# Antibody substitutions against a bacterial winged helix-turn-helix protein

The site on this bacterial winged helix-turn-helix domain-containing protein posed an awkward chemical problem. Its central loop, a run of two glycines and an alanine, offered mostly backbone to hold, while the neighbouring helices and strands mixed aliphatic side chains with polar and charged ones.

The target sequence was: MLTVKIGENAGLVWNALQGGALSTKALKKATKLKEADLNLALGWLAREDKIGFEVTDAETLVSLK

The starting antibody Fv was: VH: EVQLVQSGAEVKKPGASVKVSCKASGYISTSQPTHWVRQAPGQGLEWIGYINAGIGITTYARKFQGRVTMTADTSTSTVYMELSSLRSEDTAVYYCARPSVRIPLALAYWGQGTLVTVSS VL: DVQVTQSPSSLSASVGDRVTITCRSSQSVRDLKGINQLSWYLHKPGKAPQLLIYEASNRLSGVPDRFSGSGSGTDFTLTISSLQPEDFATYYCQQGRNVPWTFGQGTKVEIK

In silico complex, binder last:
């Protein structure tokens, strides 16, 4: 079921962020998620107000609220 | 209270690998990662990476990517750090360390350190 | 990566002296909650590092009140108000805002 997979992937991303902010590239590497699955997991966490984003010219950083 | 007990000192030749263990006693949270930090002689502290043992997520500093592997055995509350293709500059004391639940972004608990000596 | 740089690299001091160590980060270590994720450690040869200060200014339980931390954003200071014999050690700052975590190069406090 897609919703369950998204929720599980969101858990992986949340755990990867326990040590501080990571770029989306670093998150993809740490979680081993495909880019599409990572973006869905990020959307899930953002909807829950669990993460924030900092966008620079070079990268997008993700961190826990 | 958490205590971290590491495996004993190791002497290795260049090109070999070393695997250091870190056993936690007391309650440990599976949501808090275990970090590894080293100090080479005459040098400062150097962050290697961490493992979140509950789900196996690892994150390594760029310098160690490709040479370091962290694993966990949750049944024994033990994490391992393996460093391969050893060089003389890998001679250092290796520490495992953990944050506390209330202080997630600093290292409140430290193992006693494991000296790894790489010499020909 | 966020670099953190300590100053000075070493200093000589006497028991009772006031000691000030600075840490500067290459970018802000203030997180989304407004908390400065900058910590200070004490390290003596043969012993594990010891956390002293977390979140820039909070003393860990059991750390003597002669240790204080201050600063925000990119500039931070550890102050030892009256140096004691057990305080001769190397001190490190560490940022935990961003992965990878980084430590300053250390400040060795030696007896004069």
């Amino acid at each position: 079921m897609l919703t369950v997979k998204i929720g599980e992937n969101a858990g992986l991303v949340w755990n990867a962020l326990q040590g501080g902010a990571l770029s989306t590239k670093a998150l993809k590497k740490a979680t081993k998620l495909k880019e599409a699955d990572l973006n869905l997991a990020l959307g899930w966490l953002a909807r829950e107000d669990k993460i924030g984003f900092e966008v620079t010219d070079a990268e997008t950083l993700v961190s826990l609220k | 209270e958490v205590q971290l007990v590491q495996s004993g000192a190791e002497v290795k030749k260049p090109g070999a690998s070393v695997k250091v263990s870190c056993k936690a006693s007391g309650y440990i949270s599976t949501s808090q990662p275990t970090h590894w930090v080293r100090q080479a002689p005459g040098q400062g502290l150097e962050w290697i990476g961490y493992i979140n043992a509950g789900i196996g997520i690892t994150t390594y500093a760029r310098k160690f990517q490709g040479r370091v592997t962290m694993t966990a055995d949750t049944s024994t509350s033990t994490v391992y750090m393996e460093l391969s293709s050893l060089r003389s500059e890998d001679t250092a004391v290796y520490y495992c360390a953990r944050p506390s639940v209330r202080i997630p972004l600093a290292l409140a608990y430290w193992g006693q350190g494991t000296l790894v000596t790489v010499s020909s | 990566d966020v670099q953190v740089t300590q100053s000075p690299s070493s200093l000589s001091a006497s028991v009772g002296d006031r000691v000030t160590i600075t840490c500067r980060s290459s970018q802000s270590v203030r997180d989304l909650k407004g908390i400065n994720q900058l910590s200070w450690y004490l390290h003596k040869p043969g012993k594990a590092p010891q956390l002293l200060i977390y979140e820039a200014s909070n003393r860990l339980s059991g750390v003597p009140d002669r240790f204080s931390g201050s600063g925000s954003g990119t500039d931070f200071t550890l102050t030892i108000s009256s140096l004691q014999p057990e305080d001769f050690a190397t001190y490190y700052c560490q940022q935990g805002r961003n992965v990878p975590w980084t430590f300053g190069q250390g400040t060795k406090v030696e007896i004069k």

Residues are numbered sequentially along each chain, not by an antibody convention. All structures and binding effects were computed rather than measured, and may be mistaken. Each mutant was made from, and compared with, the best design up to that point, called the reference.

## 1. Heavy-chain Tyr50→Ser

Heavy-chain Tyr50, in CDR-H2, hydrogen-bonded to the backbone of target Ala16 and lay against target Gly19. Replacing it with serine brought a large predicted loss. The mutant could not be placed reliably on the target, but serine was probably too short to reach either partner.

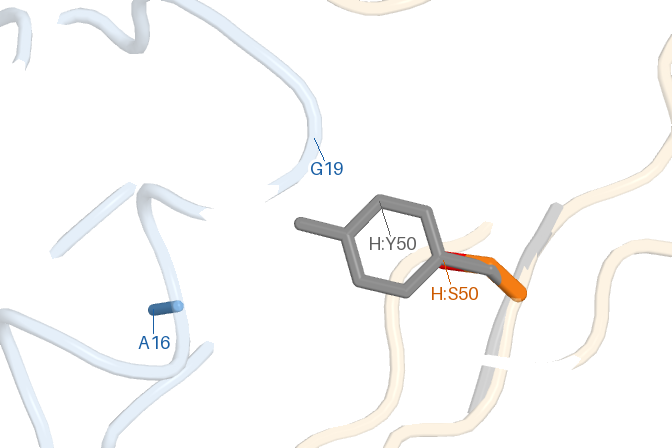
Heavy-chain Tyr50→Ser is overlaid on the reference pose near target Ala16 and Gly19, with the old side chain gray, the new one orange and target residues blue. Each close-up shows one of several predicted models, with close polar atoms joined by dashes; some don't hold up in repeat predictions, and the text doesn't count them.

## 2. Heavy-chain Tyr50→Ala

Alanine reduced the same tyrosine, with its contacts to target Ala16 and Gly19, to a methyl group. Predicted binding was greatly reduced, and the binding geometry was again uncertain. Small polar and small nonpolar residues had fared alike, suggesting that the ring's size and reach mattered.

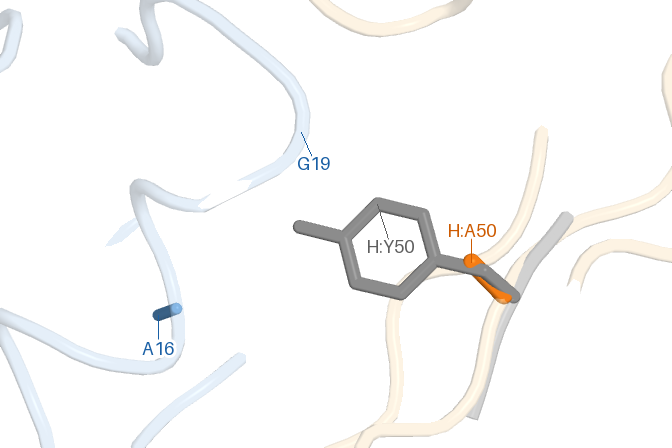
Heavy-chain Tyr50→Ala is shown with target Ala16 and Gly19.

## 3. Light-chain Arg97→Tyr

In CDR-L3, light-chain Arg97 formed a salt bridge with target Glu54 and a backbone-to-backbone hydrogen bond with target Ala21. Tyrosine was predicted to diminish binding. No dependable model of the complex emerged, although removing the positive charge opposite the glutamate was a plausible cost.

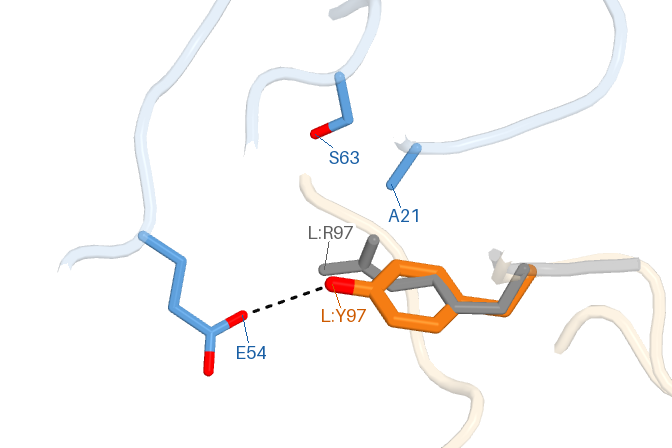
Light-chain Arg97→Tyr is shown with target Ala21, Glu54 and Ser63.

## 4. Heavy-chain Thr59→Asn

Heavy-chain Thr59, in CDR-H2, only grazed target Leu22 and Ala30. Asparagine gave a predicted gain, and this mutant became the reference.

The new side chain brushed the same residues and also target Ala16, while heavy-chain Asn52 lost a hydrogen bond to target Asn15. These contacts did not readily explain the improvement.

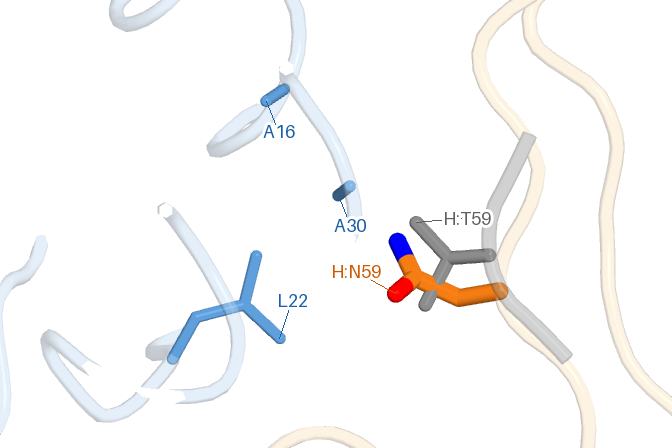
Heavy-chain Thr59→Asn is shown with target Ala16, Leu22 and Ala30.

## 5. Light-chain Leu32→Tyr

Light-chain Leu32, in CDR-L1, rested on the target's strand residues Gly52 and Ser63. With tyrosine there, predicted binding fell sharply. The antibody had no well-defined placement, so the cause was uncertain; a long, rigid ring may not have fitted where leucine sat close against the strands.

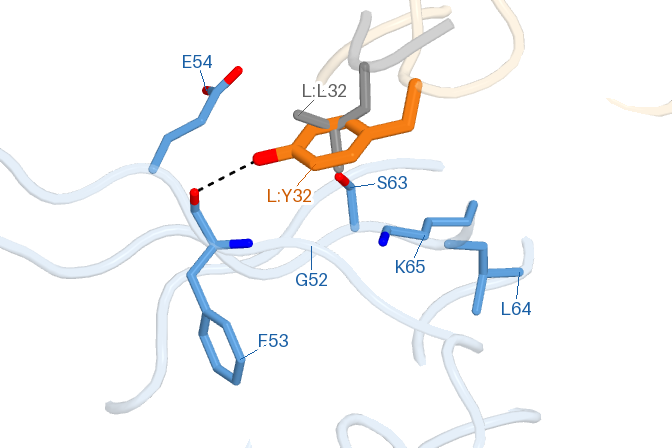
Light-chain Leu32→Tyr is shown with target Gly52, Phe53, Glu54, Ser63, Leu64 and Lys65.

## 6. Light-chain Asn98→Ile

Light-chain Asn98, in CDR-L3, made only glancing contact with target Ala21 and Leu61. Isoleucine was predicted to boost binding, and it joined heavy-chain Asn59 in the reference.

The isoleucine packed against target Leu61. The likely benefit was that a polar amide beside a hydrophobic side chain had given way to an aliphatic group able to shield it from water.

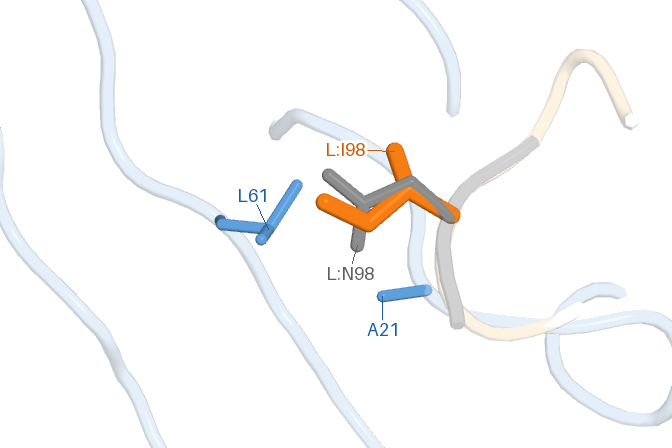
Light-chain Asn98→Ile is shown with target Ala21 and Leu61.

## 7. Light-chain Arg97→Val

Valine took the place of the arginine that paired with target Glu54 and bonded through its backbone to target Ala21. The result was a large predicted loss.

The backbone hydrogen bond survived, but the salt bridge was gone. This pointed to a contribution from the charged side chain, which a short hydrophobic one could not supply.

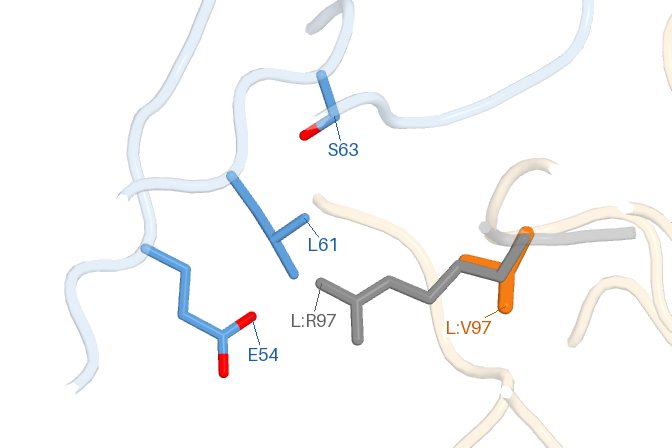
Light-chain Arg97→Val is shown with target Glu54, Leu61 and Ser63.

## 8. Light-chain Val99→Thr

Light-chain Val99, in CDR-L3, nestled against target Gly20 and Leu22 and shared a main-chain hydrogen bond with target Ala21. Threonine, which exchanges one methyl for a hydroxyl, was predicted to diminish binding severely.

The modelled complex was too uncertain for its contacts to be read. Because the two residues are nearly the same shape, polarity was the likely cause: a hydroxyl is costly to bury without a partner.

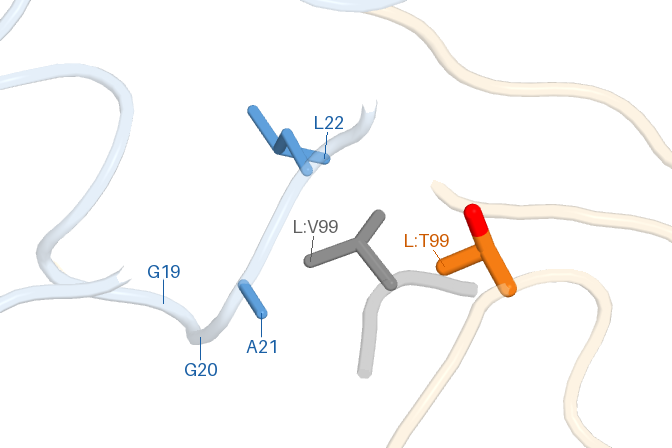
Light-chain Val99→Thr is shown with target Gly19, Gly20, Ala21 and Leu22.

## 9. Light-chain Arg97→Gly

Glycine removed the whole side chain that had reached target Glu54. Predicted binding was reduced. As with valine, the backbone bond to target Ala21 remained without the salt bridge.

Tyrosine, valine and glycine all lacked the charge and all ranked below arginine, consistent with a useful ion pair. The contacts did not show why valine cost the most.

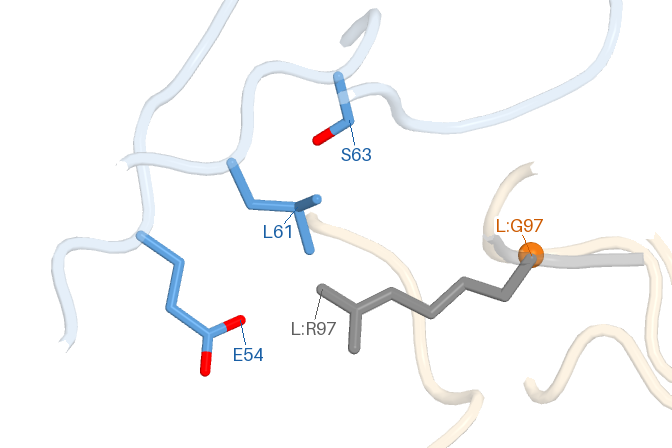
Light-chain Arg97→Gly is shown with target Glu54, Leu61 and Ser63.

## 10. Light-chain Lys33→Tyr

Light-chain Lys33, in CDR-L1, lay against Lys65, the last residue of the target. Substituting tyrosine led to a predicted loss.

Tyrosine kept that packing and added a hydrogen bond to the backbone of target Lys65. It also removed a meeting of like charges, so the local chemistry left the loss unexplained. An extra modelled hydrogen bond was no guarantee of a better design.

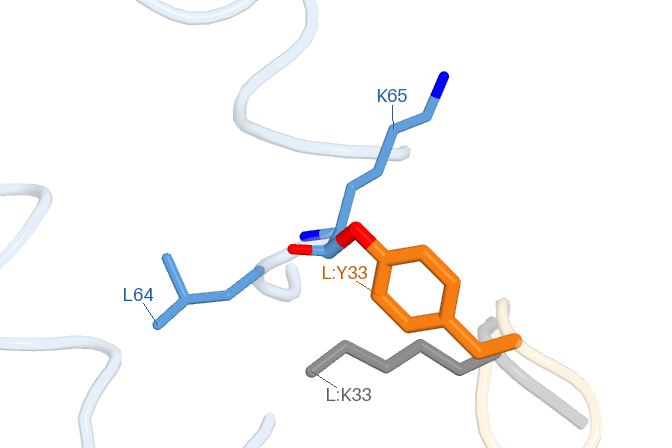
Light-chain Lys33→Tyr is shown with target Leu64 and Lys65.

## 11. Heavy-chain Leu105→Phe

From CDR-H3, heavy-chain Leu105 covered target Gly19. Phenylalanine was predicted to diminish binding, so leucine stayed.

The ring touched both Gly19 and Gly20 of the target, and the wider contact gave no obvious reason for a loss. Perhaps the smaller, more adaptable leucine followed the loop's surface with less strain.

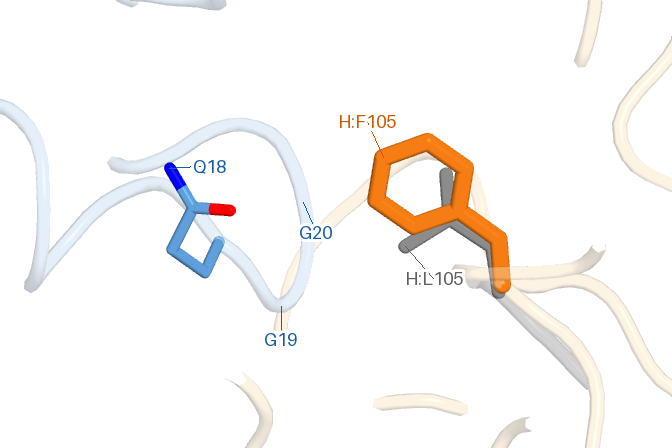
Heavy-chain Leu105→Phe is shown with target Gln18, Gly19 and Gly20.

## 12. Light-chain Ile98→Trp

The isoleucine introduced at light-chain position 98, which leaned on target Leu61, was changed to tryptophan. A large predicted loss followed, and isoleucine was retained.

No trustworthy arrangement of the complex was obtained. The indole was probably too bulky for a position whose two neighbours in the chain both hydrogen-bonded to the target backbone.

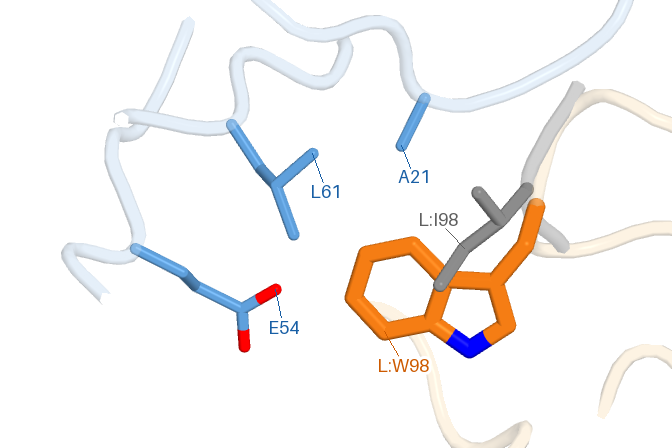
Light-chain Ile98→Trp is shown with target Ala21, Glu54 and Leu61.

## 13. Heavy-chain Asn52→Phe

In the current reference, heavy-chain Asn52 of CDR-H2 hydrogen-bonded to the backbone of target Asn15. With phenylalanine, predicted binding was greatly improved, and the substitution was carried forward.

The ring settled against Ala16 and Gln18 on the target helix. The asparagine's bond was gone; in addition, heavy-chain Tyr50 lost its hydrogen bond to target Ala16, and light-chain Trp101 no longer packed against target Gly19. Burying helix surface under a broad nonpolar face apparently outweighed all of this.

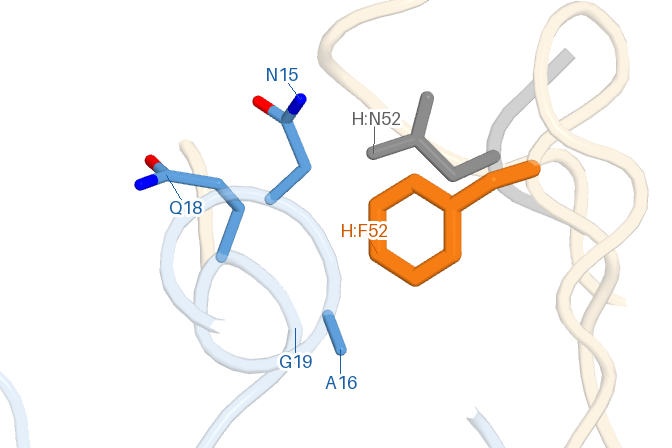
Heavy-chain Asn52→Phe is shown with target Asn15, Ala16, Gln18 and Gly19.

## 14. Light-chain Trp101→Ser

Light-chain Trp101, in CDR-L3, donated a hydrogen bond to the backbone of target Gly19. On replacement with serine, predicted binding was essentially unchanged, and the reference kept tryptophan.

Serine made no persistent contact with the target. The indole's hydrogen bond therefore seemed to add little in this background, perhaps because water could satisfy the same backbone group.

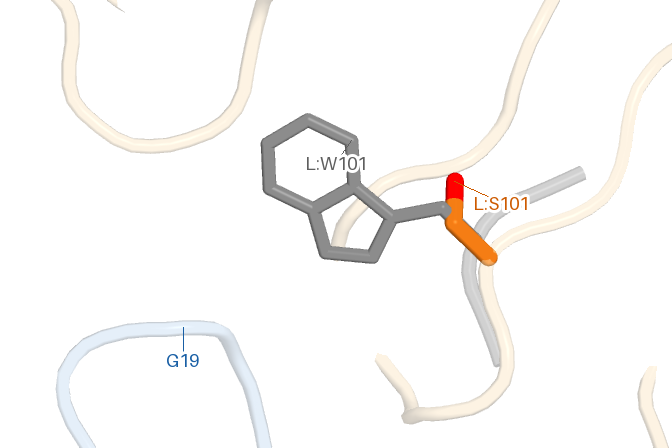
Light-chain Trp101→Ser is shown with target Gly19.

## 15. Heavy-chain Leu105→Asp

Aspartate replaced the CDR-H3 leucine lying over target Gly19. This was predicted to diminish binding greatly, and the reference stood.

The aspartate had no lasting hold on the target, and heavy-chain Phe52 lost its packing with target Ala16. A carboxylate probably preferred solvent to this uncharged loop. Taken with the phenylalanine mutant at position 105, the result suggested a preference for a medium-sized aliphatic residue.

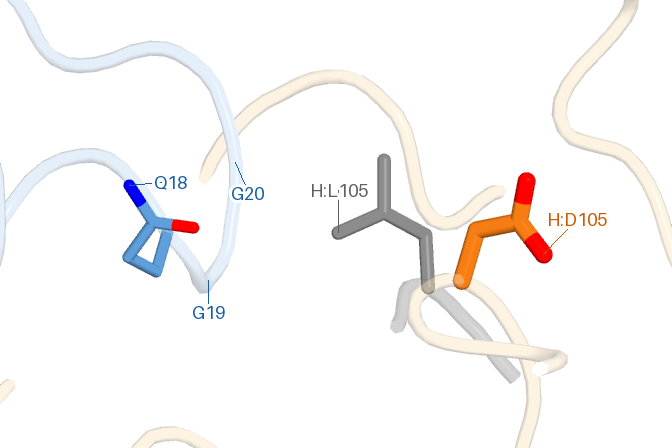
Heavy-chain Leu105→Asp is shown with target Gln18, Gly19 and Gly20.

## The final design

The best design in the series carried heavy-chain Asn52→Phe + heavy-chain Thr59→Asn + light-chain Asn98→Ile. It showed a large predicted gain over the start, and its interface was modelled with confidence.

Its sequence was: VH: EVQLVQSGAEVKKPGASVKVSCKASGYISTSQPTHWVRQAPGQGLEWIGYIFAGIGITNYARKFQGRVTMTADTSTSTVYMELSSLRSEDTAVYYCARPSVRIPLALAYWGQGTLVTVSS VL: DVQVTQSPSSLSASVGDRVTITCRSSQSVRDLKGINQLSWYLHKPGKAPQLLIYEASNRLSGVPDRFSGSGSGTDFTLTISSLQPEDFATYYCQQGRIVPWTFGQGTKVEIK

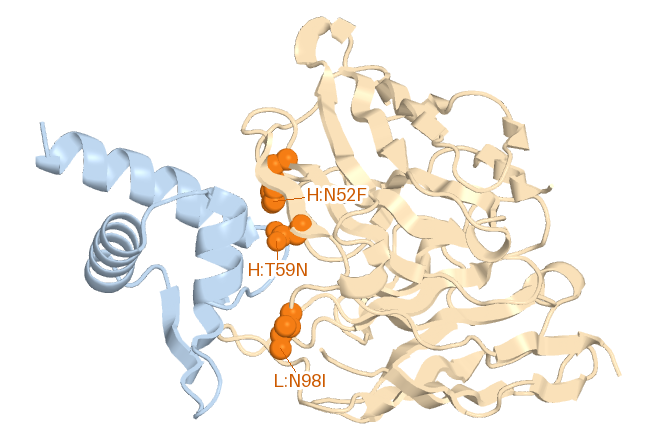
The final complex is shown with the target pale blue, the antibody pale orange and the side chains that differ from the start as orange spheres.

## What this target wanted from a binder

The predictions favored closely fitted nonpolar side chains around the target's glycine loop. On the heavy chain, that meant aromatic rings at positions 50 and 52, over target Ala16, Gln18 and Gly19, and leucine at 105. Asparagine was preferred to threonine at heavy-chain 59, for unclear reasons. Heavy-chain Ile55 and Ile57 also covered helical surface around target Leu12, but were never varied.

On the light chain, the predictions favored Arg97 opposite target Glu54, Ile98 against target Leu61, and Val99 against target Gly20 and Leu22, with this stretch of backbone hydrogen-bonded to target Ala21. Light-chain Leu32 and Lys33 were each preferred to tyrosine, whereas light-chain Trp101 could give way to serine in the final background.

The substitutions to avoid, on these predictions, were those that shrank heavy-chain Tyr50, removed the charge of light-chain Arg97, or put polar groups at light-chain 99 or heavy-chain 105. Added bulk was no general remedy: a new aromatic ring improved predicted binding at heavy-chain 52 and reduced it everywhere else one was tried.